Q: Which surface of the target does the binder cover?

A: A mostly helical face of an SCF E3 ubiquitin ligase subunit from Basidiomycota, where nonpolar side chains lie between charged patches. The structures here, and every verdict on binding, are computed rather than measured.

Q: Here is the target: MVLLTTSDNEHFTVDRDVAERSVLIKQMIEDIGETDQPIPLPNVSSSVLTKVLEYCSHHRHDPPVPADDTDEMRRRATDISEWDAKFIQVDQEMLFEIILAANYLDIKSLLDIGCKTVYV

And the starting design, an 85-residue minibinder: SPRRERLERRIRILEQIEQVIRRVYEELKREEGGRAALRFLRGMLEWVEENVPSDSGAEDPEFARRFDRAARRFYRAVAELERRQ

Predicted starting complex, target first:
């Protein structure tokens, strides 16, 4: 379990495999080591983190995304799942907050879905 | 006030979005082509135009200055990225 704190001082206890979908959080755990201390997320509010963790929990078993696969990236970027489509049906300000959070937390697949919603 | 909270949220989004648009634009251009990347910039530009008041945030001069500064950075970034295609 991983303990996170938000910009509005809420606490989240999250399964490690869910939390480590964020490359930032994974690197912080690896760098700091075992800890009972909360990992601070000063740029992410609790409402935004709730949405982010919903996404990460749904995708907790997804395989890693290939970095420079042009054909695979094109199909994936244009063909989002029904679940992802419903997940991202949020108001425009929440959409941009999710994009900012995905970039900060380094969750590439979430960033892609958020940005796809902006330009499609 | 609810209005002040919405304004603060929009200001924070605008202040942070410049770095994101630069990263995302280059990734989209590489992965999906220049047309998709330009459509992304248009979507972001439309959001800014809808949410940045014409009088730069109304009642509070500090908010007005923060909006103006953040908007100028955003528009500069868009212009730079469009010039690069």
């Amino acid at each position: 379990m991983v303990l996170l704190t938000t910009s509005d001082n809420e606490h989240f206890t999250v399964d490690r495999d869910v939390a480590e979908r964020s490359v930032l959080i994974k690197q912080m755990i690896e760098d700091i080591g075992e800890t009972d201390q909360p990992i601070p997320l000063p740029n992410v509010s609790s409402s935004v983190l709730t949405k982010v963790l919903e996404y990460c929990s749904h995708h907790r078993h997804d395989p890693p995304v290939p970095a420079d696969d042009t054909d695979e990236m094109r199909r994936r970027a244009t063909d989002i799942s029904e679940w992802d489509a419903k997940f991202i049906q949020v108001d425009q300000e929440m959409l941009f907050e999710i994009i900012l959070a995905a970039n900060y937390l380094d969750i590439k697949s979430l960033l892609d879905i958020g940005c796809k919603t902006v330009y499609v | 006030s609810p209005r002040r909270e919405r304004l603060e949220r929009r200001i924070r989004i605008l202040e942070q979005i410049e770095q994101v648009i630069r990263r995302v634009y280059e990734e989209l251009k590489r992965e999906e082509g220049g047309r998709a990347a330009l459509r992304f910039l248009r979507g972001m530009l439309e959001w800014v135009e809808e949410n940045v008041p014409s009088d730069s945030g109304a009642e509070d001069p500090e908010f007005a200055r923060r909006f103006d500064r953040a908007a100028r950075r955003f528009y500069r970034a868009v212009a730079e990225l469009e010039r690069r295609q």

How do they meet?

A: The binder's first helix runs from target Glu93 and Glu97, across Leu100, to Lys108 and Asp112. Its second helix meets target Phe96, Val118 and Tyr119. Each candidate is built on the running best and compared with it, beginning with this design.

Q: What do the binder mutations alanine 36 to glutamine, phenylalanine 40 to methionine and glutamate 50 to proline do to the interaction?

A: They are predicted to loosen it greatly, leaving no reliable placement. Ala36 lies against target Tyr119, and Phe40 against Cys115, Val118 and Tyr119. Glu50 hardly reaches the target, but proline could disrupt the second helix. Any of them might be responsible.

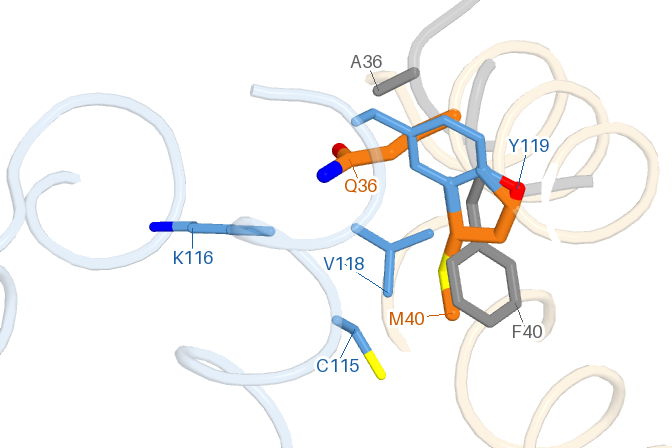
Phenylalanine 40 to methionine and alanine 36 to glutamine, old side chains gray and new orange, with target Cys115, Val118 and Tyr119 in blue. Only one of the repeated predictions is pictured each time, with dashes for its possible hydrogen bonds; the text goes by what most predictions agree on, which may be fewer bonds.

Q: Is the binder improved by isoleucine 13 to tyrosine, glutamate 31 to lysine and glutamate 32 to glutamine?

A: It appears not; predicted binding worsens sharply, and the docking is uncertain. Ile13 nestles among target Glu93, Phe96, Glu97 and Leu100, where tyrosine may be too bulky. Lys31 would face target Lys108 with a like charge, replacing a salt bridge. Glu32 touches target Ala77.

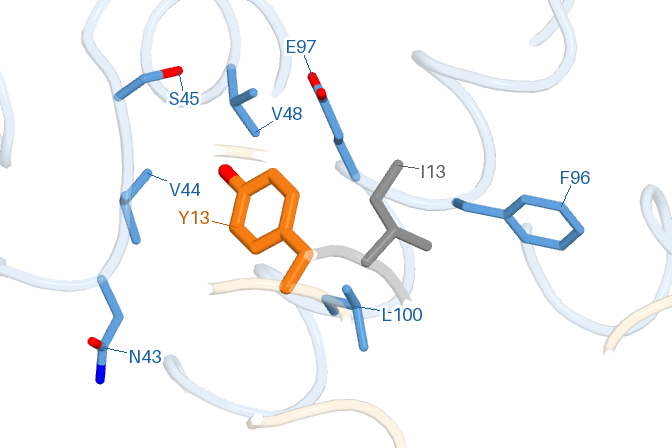
Isoleucine 13 to tyrosine, near target Phe96, Glu97 and Leu100.

Q: Is the effect on affinity of isoleucine 17 to arginine, leucine 28 to glutamine and arginine 39 to lysine positive, negative or null?

A: Strongly negative in the prediction, with no trustworthy complex. Ile17 meets target Leu100, while Leu28 and Arg39 meet Tyr119, Arg39 also hydrogen-bonding to its backbone. Making the first two polar plausibly spoils hydrophobic contact.

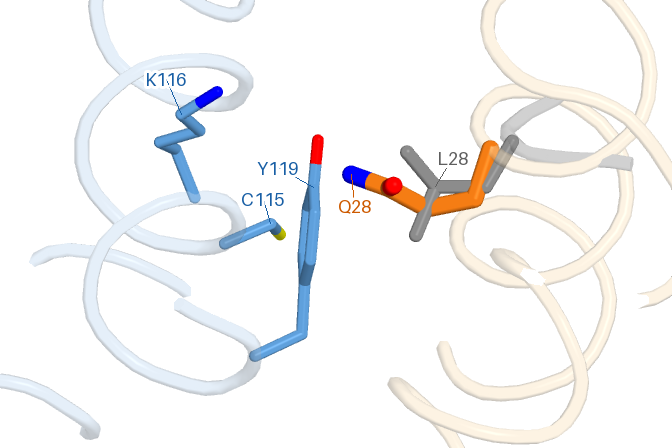
Leucine 28 to glutamine, overlaid on the earlier pose, near target Cys115, Lys116 and Tyr119.

Q: Would you expect arginine 10 to histidine, arginine 23 to histidine and arginine 30 to asparagine to destabilise the complex?

A: Yes, it is likely much destabilised; no convincing arrangement emerges. Arg10 forms a salt bridge with target Glu93, and Arg23 bonds to Asn103 and Asp106. Histidine, shorter and mostly neutral, probably substitutes poorly. Arg30 has no lasting contact.

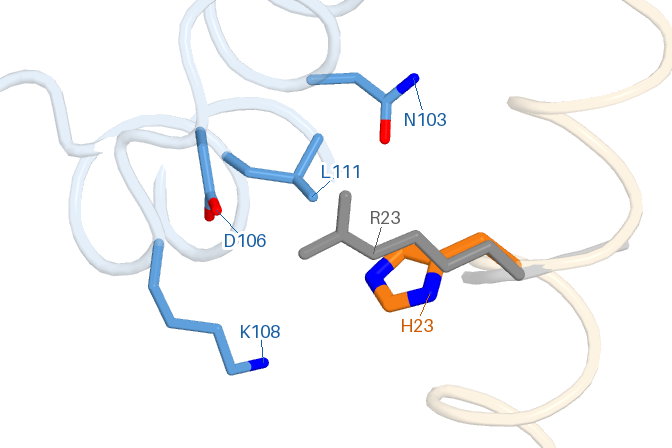
Arginine 23 to histidine, near target Asn103 and Asp106.

Q: Hypothetically, would phenylalanine 40 to aspartate make binding worse or better?

A: Much worse, as modelled, and the binder finds no settled position. The ring covers target Cys115, Val118 and Tyr119. A small carboxylate would presumably leave that patch unfilled and be costly to remove from water.

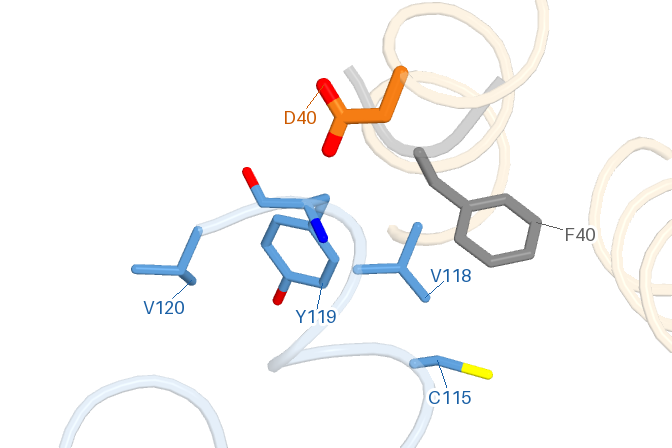
Phenylalanine 40 to aspartate, overlaid on the earlier pose, near target Cys115, Val118 and Tyr119.

Q: If the isoleucine 17 to leucine variant were made, would it lose grip?

A: No, its grip is predicted to tighten. The first-helix contact shifts from target Leu100 to Phe96. Leucine branches farther from the backbone, which may help it reach the ring, and it generally suits helices better. This candidate becomes the running best.

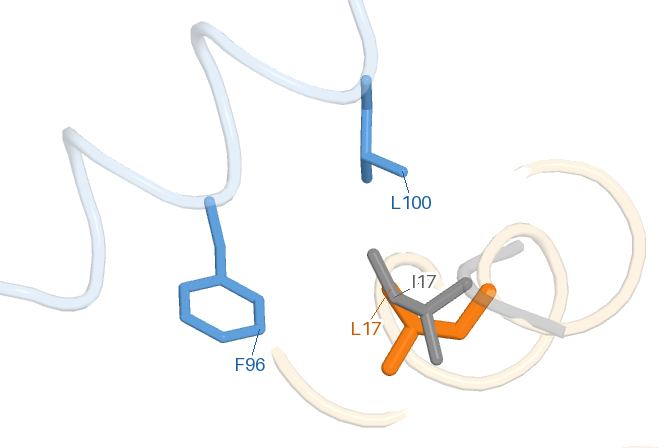
Isoleucine 17 to leucine, beside target Phe96 and Leu100.

Q: What does glutamate 27 to phenylalanine do to the interaction?

A: It loosens it considerably in the model. Glu27 pairs with target Lys108, despite lying near the like-charged Asp112. The ring gives up that salt bridge and rests against Asp112, apparently a poor trade in these surroundings. Binder Leu17 gains target Leu100, but Ile13 loses it.

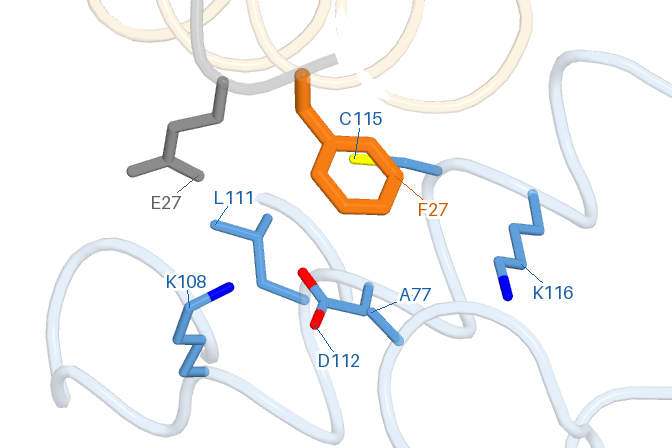
Glutamate 27 to phenylalanine, near target Lys108, Leu111 and Asp112.

Q: Is the binder improved by arginine 10 to phenylalanine, valine 24 to alanine and glutamate 27 to phenylalanine?

A: It appears not; computed binding falls steeply. The salt bridges to target Glu93 and Lys108 vanish, and Phe10 finds no steady partner. Val24 contacts target Leu111 and Cys115, whereas alanine only grazes Cys115. Binder Ile13 and Leu17 also leave target Phe96.

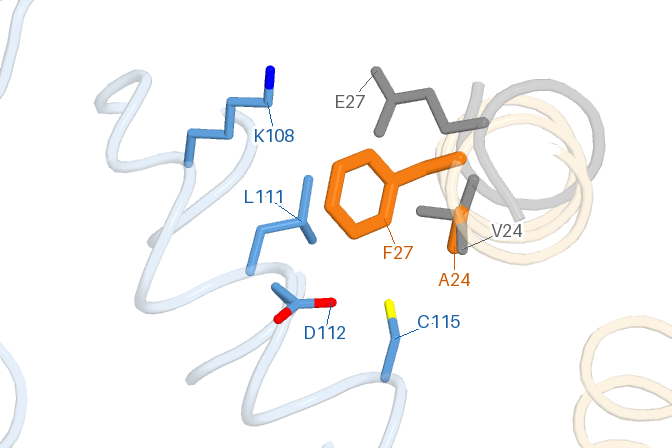
Glutamate 27 to phenylalanine and valine 24 to alanine, near target Lys108, Leu111, Asp112 and Cys115.

Q: How is affinity affected by glutamine 16 to asparagine, arginine 23 to phenylalanine and glutamate 32 to alanine?

A: The predicted effect is very negative, with no dependable docking. Gln16 reaches target Leu100, and asparagine may fall short. Phenylalanine cannot reproduce Arg23's polar bonds to target Asn103 and Asp106. Glu32 only brushes the target here, though no mutation is isolated.

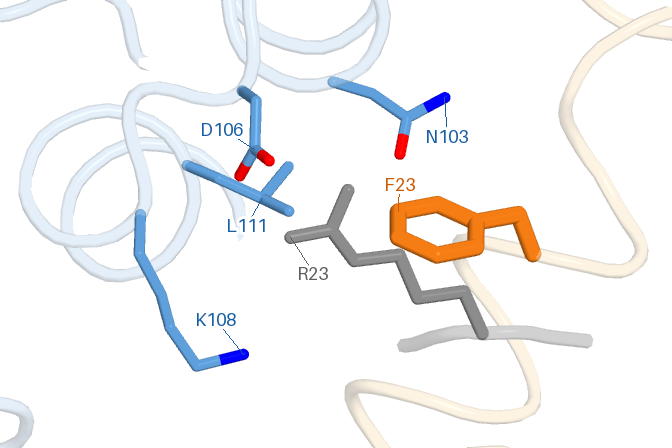
Arginine 23 to phenylalanine, near target Asn103, Asp106 and Leu111.

Q: Would you expect glutamate 27 to lysine to destabilise the complex?

A: Yes, it is likely destabilised. The charge relationships reverse: lysine bridges to target Asp112 and sits close to the positive Lys108. Pairing with Lys108 seems the more useful of the two options.

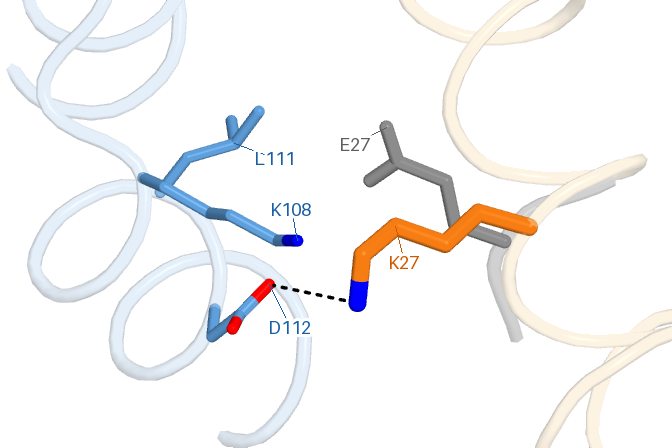
Glutamate 27 to lysine, near target Lys108 and Asp112.

Q: Would leucine 17 to glutamine, glutamate 31 to aspartate and methionine 44 to glutamate make binding worse or better?

A: Far worse by prediction, and the binder cannot be placed with confidence. Leu17 and Met44 converge on target Phe96 from different helices, with Met44 also touching Val118. Polar replacements probably suit this greasy centre badly, and Asp31 may not reach target Lys108.

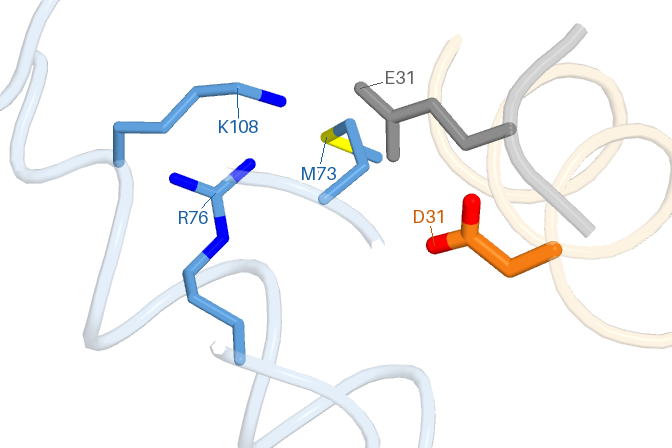
Glutamate 31 to aspartate, near target Met73, Arg76 and Lys108.

Q: Would the glutamate 31 to tryptophan variant lose grip?

A: Yes, its modelled grip loosens greatly. Near the end of the first helix, the salt bridge to target Lys108 gives way to a contact with Met73. That apparently does not pay for placing a large ring among charged residues.

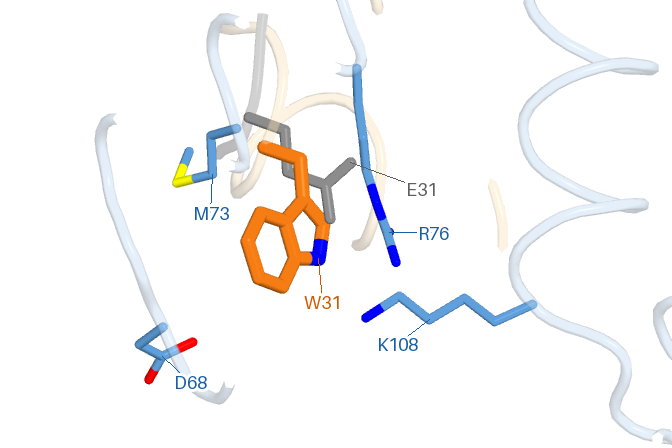
Glutamate 31 to tryptophan, near target Met73, Arg76 and Lys108.

Q: What does glutamate 27 to aspartate do to the interaction?

A: Nothing notable; the predicted interaction holds. The shorter acid keeps the salt bridge to target Lys108 and no longer approaches Asp112, suggesting charge matters more than length here. The running best keeps glutamate.

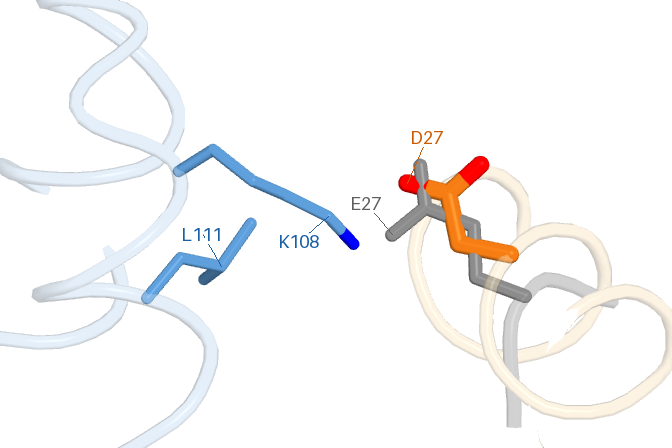
Glutamate 27 to aspartate, near target Lys108 and Leu111.

Q: Is the binder improved by arginine 39 to proline?

A: It appears not; predicted binding is much weaker. Both residues touch target Tyr119, so the contacts don't explain it. Proline lacks a backbone hydrogen-bond donor and may distort the second helix just before Phe40.

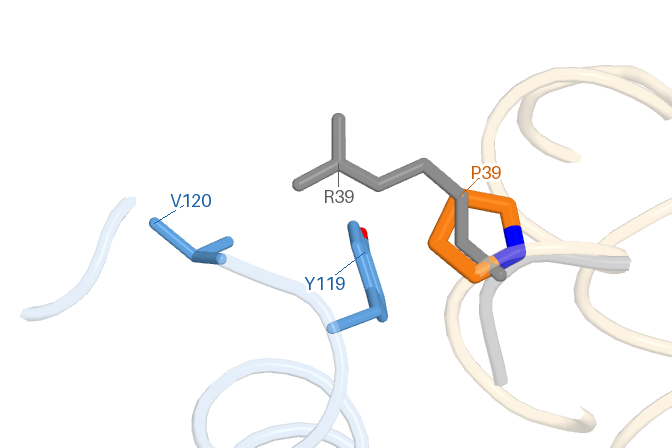
Arginine 39 to proline, near target Tyr119 and Val120.

Q: Is the effect of phenylalanine 40 to histidine on affinity positive, negative or null?

A: Heavily negative, as computed. Histidine touches target Lys116 instead of Cys115, Val118 and Tyr119. Despite some new contacts elsewhere, binder Val24 loses target Leu111 and Glu27 loses its salt bridge. A ring alone seems insufficient; this site probably needs a hydrophobic one.

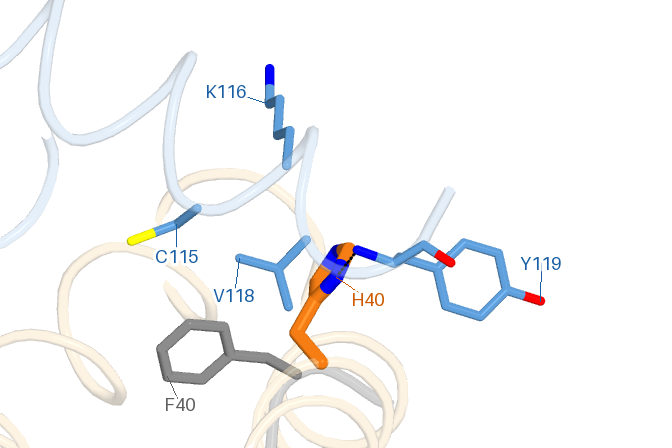
Phenylalanine 40 to histidine, near target Cys115, Lys116, Val118 and Tyr119.

Q: Would you expect leucine 17 to isoleucine, glutamate 27 to arginine and tryptophan 47 to phenylalanine to destabilise the complex?

A: Yes, it is likely destabilised substantially. Phe47 retains the contacts with target Gln92 and Phe96, and Ile17 touches Phe96 and Leu100, though it undoes the earlier gain. Arg27, like lysine, pairs with target Asp112 while crowding Lys108. Binder Arg23 also loses its bridge to Asp106.

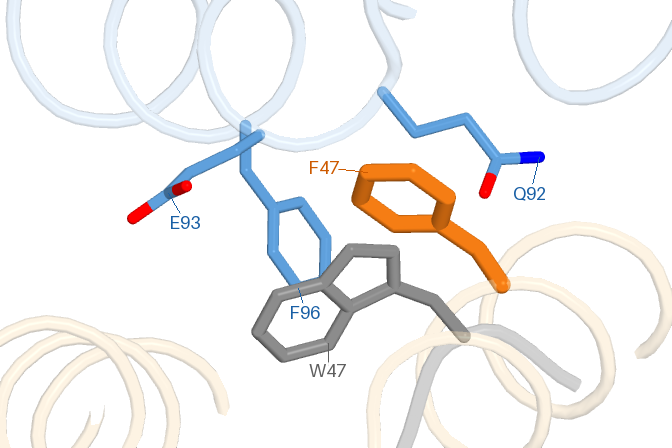
Tryptophan 47 to phenylalanine, near target Gln92, Glu93 and Phe96.

Q: Would tryptophan 47 to tyrosine alone make binding worse or better?

A: Neither, according to the prediction. Tyrosine still lies against target Gln92 and Phe96, although binder Ile13 slips off Phe96. A smaller aromatic seems adequate at this spot on the second helix. Tryptophan stays in the running best.

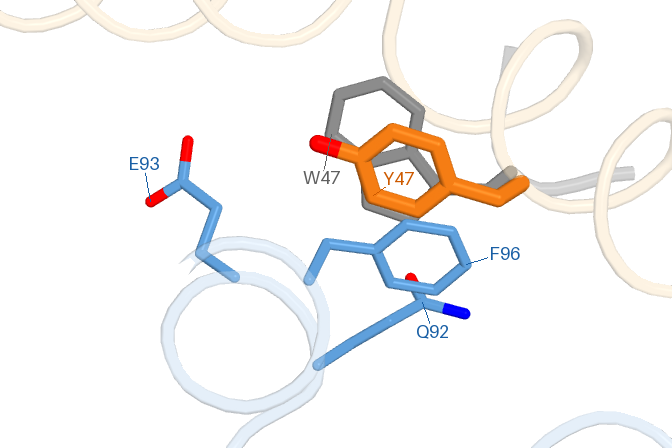
Tryptophan 47 to tyrosine, near target Gln92, Glu93 and Phe96.

Q: Would a variant with valine 24 to leucine, glutamate 27 to phenylalanine and glutamate 31 to arginine lose grip?

A: No, its grip is expected to tighten, making it the running best. Leu24 trades target Cys115 for Ile99 and Asn103 while keeping Leu111, and binder Leu28 picks up Cys115. Phe27 now spreads across target Lys108, Leu111 and Asp112. Both salt bridges to Lys108 go, and Arg31 only skims the surface. Phe27 fares badly on its own, so its new neighbours may help seat it, but neither one's contribution is isolated.

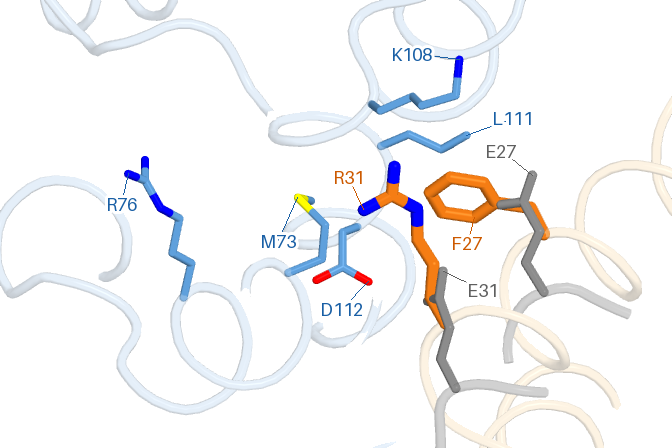
Glutamate 31 to arginine and glutamate 27 to phenylalanine, near target Met73, Lys108, Leu111 and Asp112.

Q: Which design is best overall?

A: That last candidate, which carries Leu17, Leu24, Phe27 and Arg31. It has a confidently modelled interface and is predicted to bind far better than the start.

Its sequence: SPRRERLERRIRILEQLEQVIRRLYEFLKRREGGRAALRFLRGMLEWVEENVPSDSGAEDPEFARRFDRAARRFYRAVAELERRQ

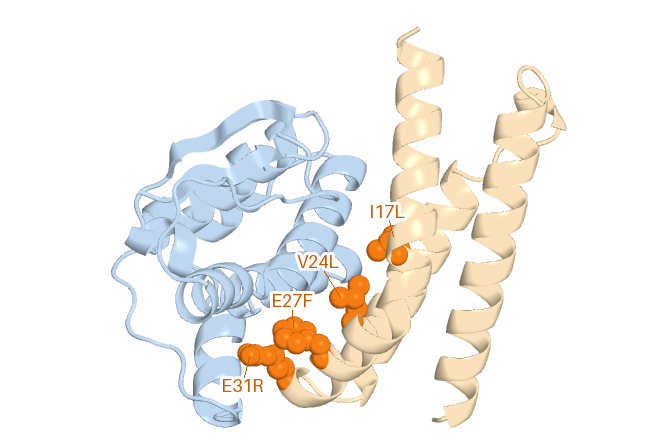
The final complex, target pale blue and binder pale orange, with side chains that differ from the start as orange spheres.

Q: What does this target want from a binder?

A: The predictions favor a hydrophobic centre. Binder Ile13, Leu17, Met44 and tryptophan or tyrosine at 47 surround target Phe96, while Phe40 covers Cys115 and Val118, and Ala36 and Arg39 meet Tyr119. At one edge, Arg9 and Arg10 complement target Glu97 and Glu93. At the other, target Lys108 is served by acids at binder positions 27 and 31 or, better, by Phe27 together with Leu24 and Arg31.

They disfavor polar residues at 40, proline at 39, and a lone swap to phenylalanine or lysine at 27 or tryptophan at 31. Polar residues at 17, 28 and 44, and replacing Arg10 or Arg23, also look risky, though that evidence comes only from combined mutations.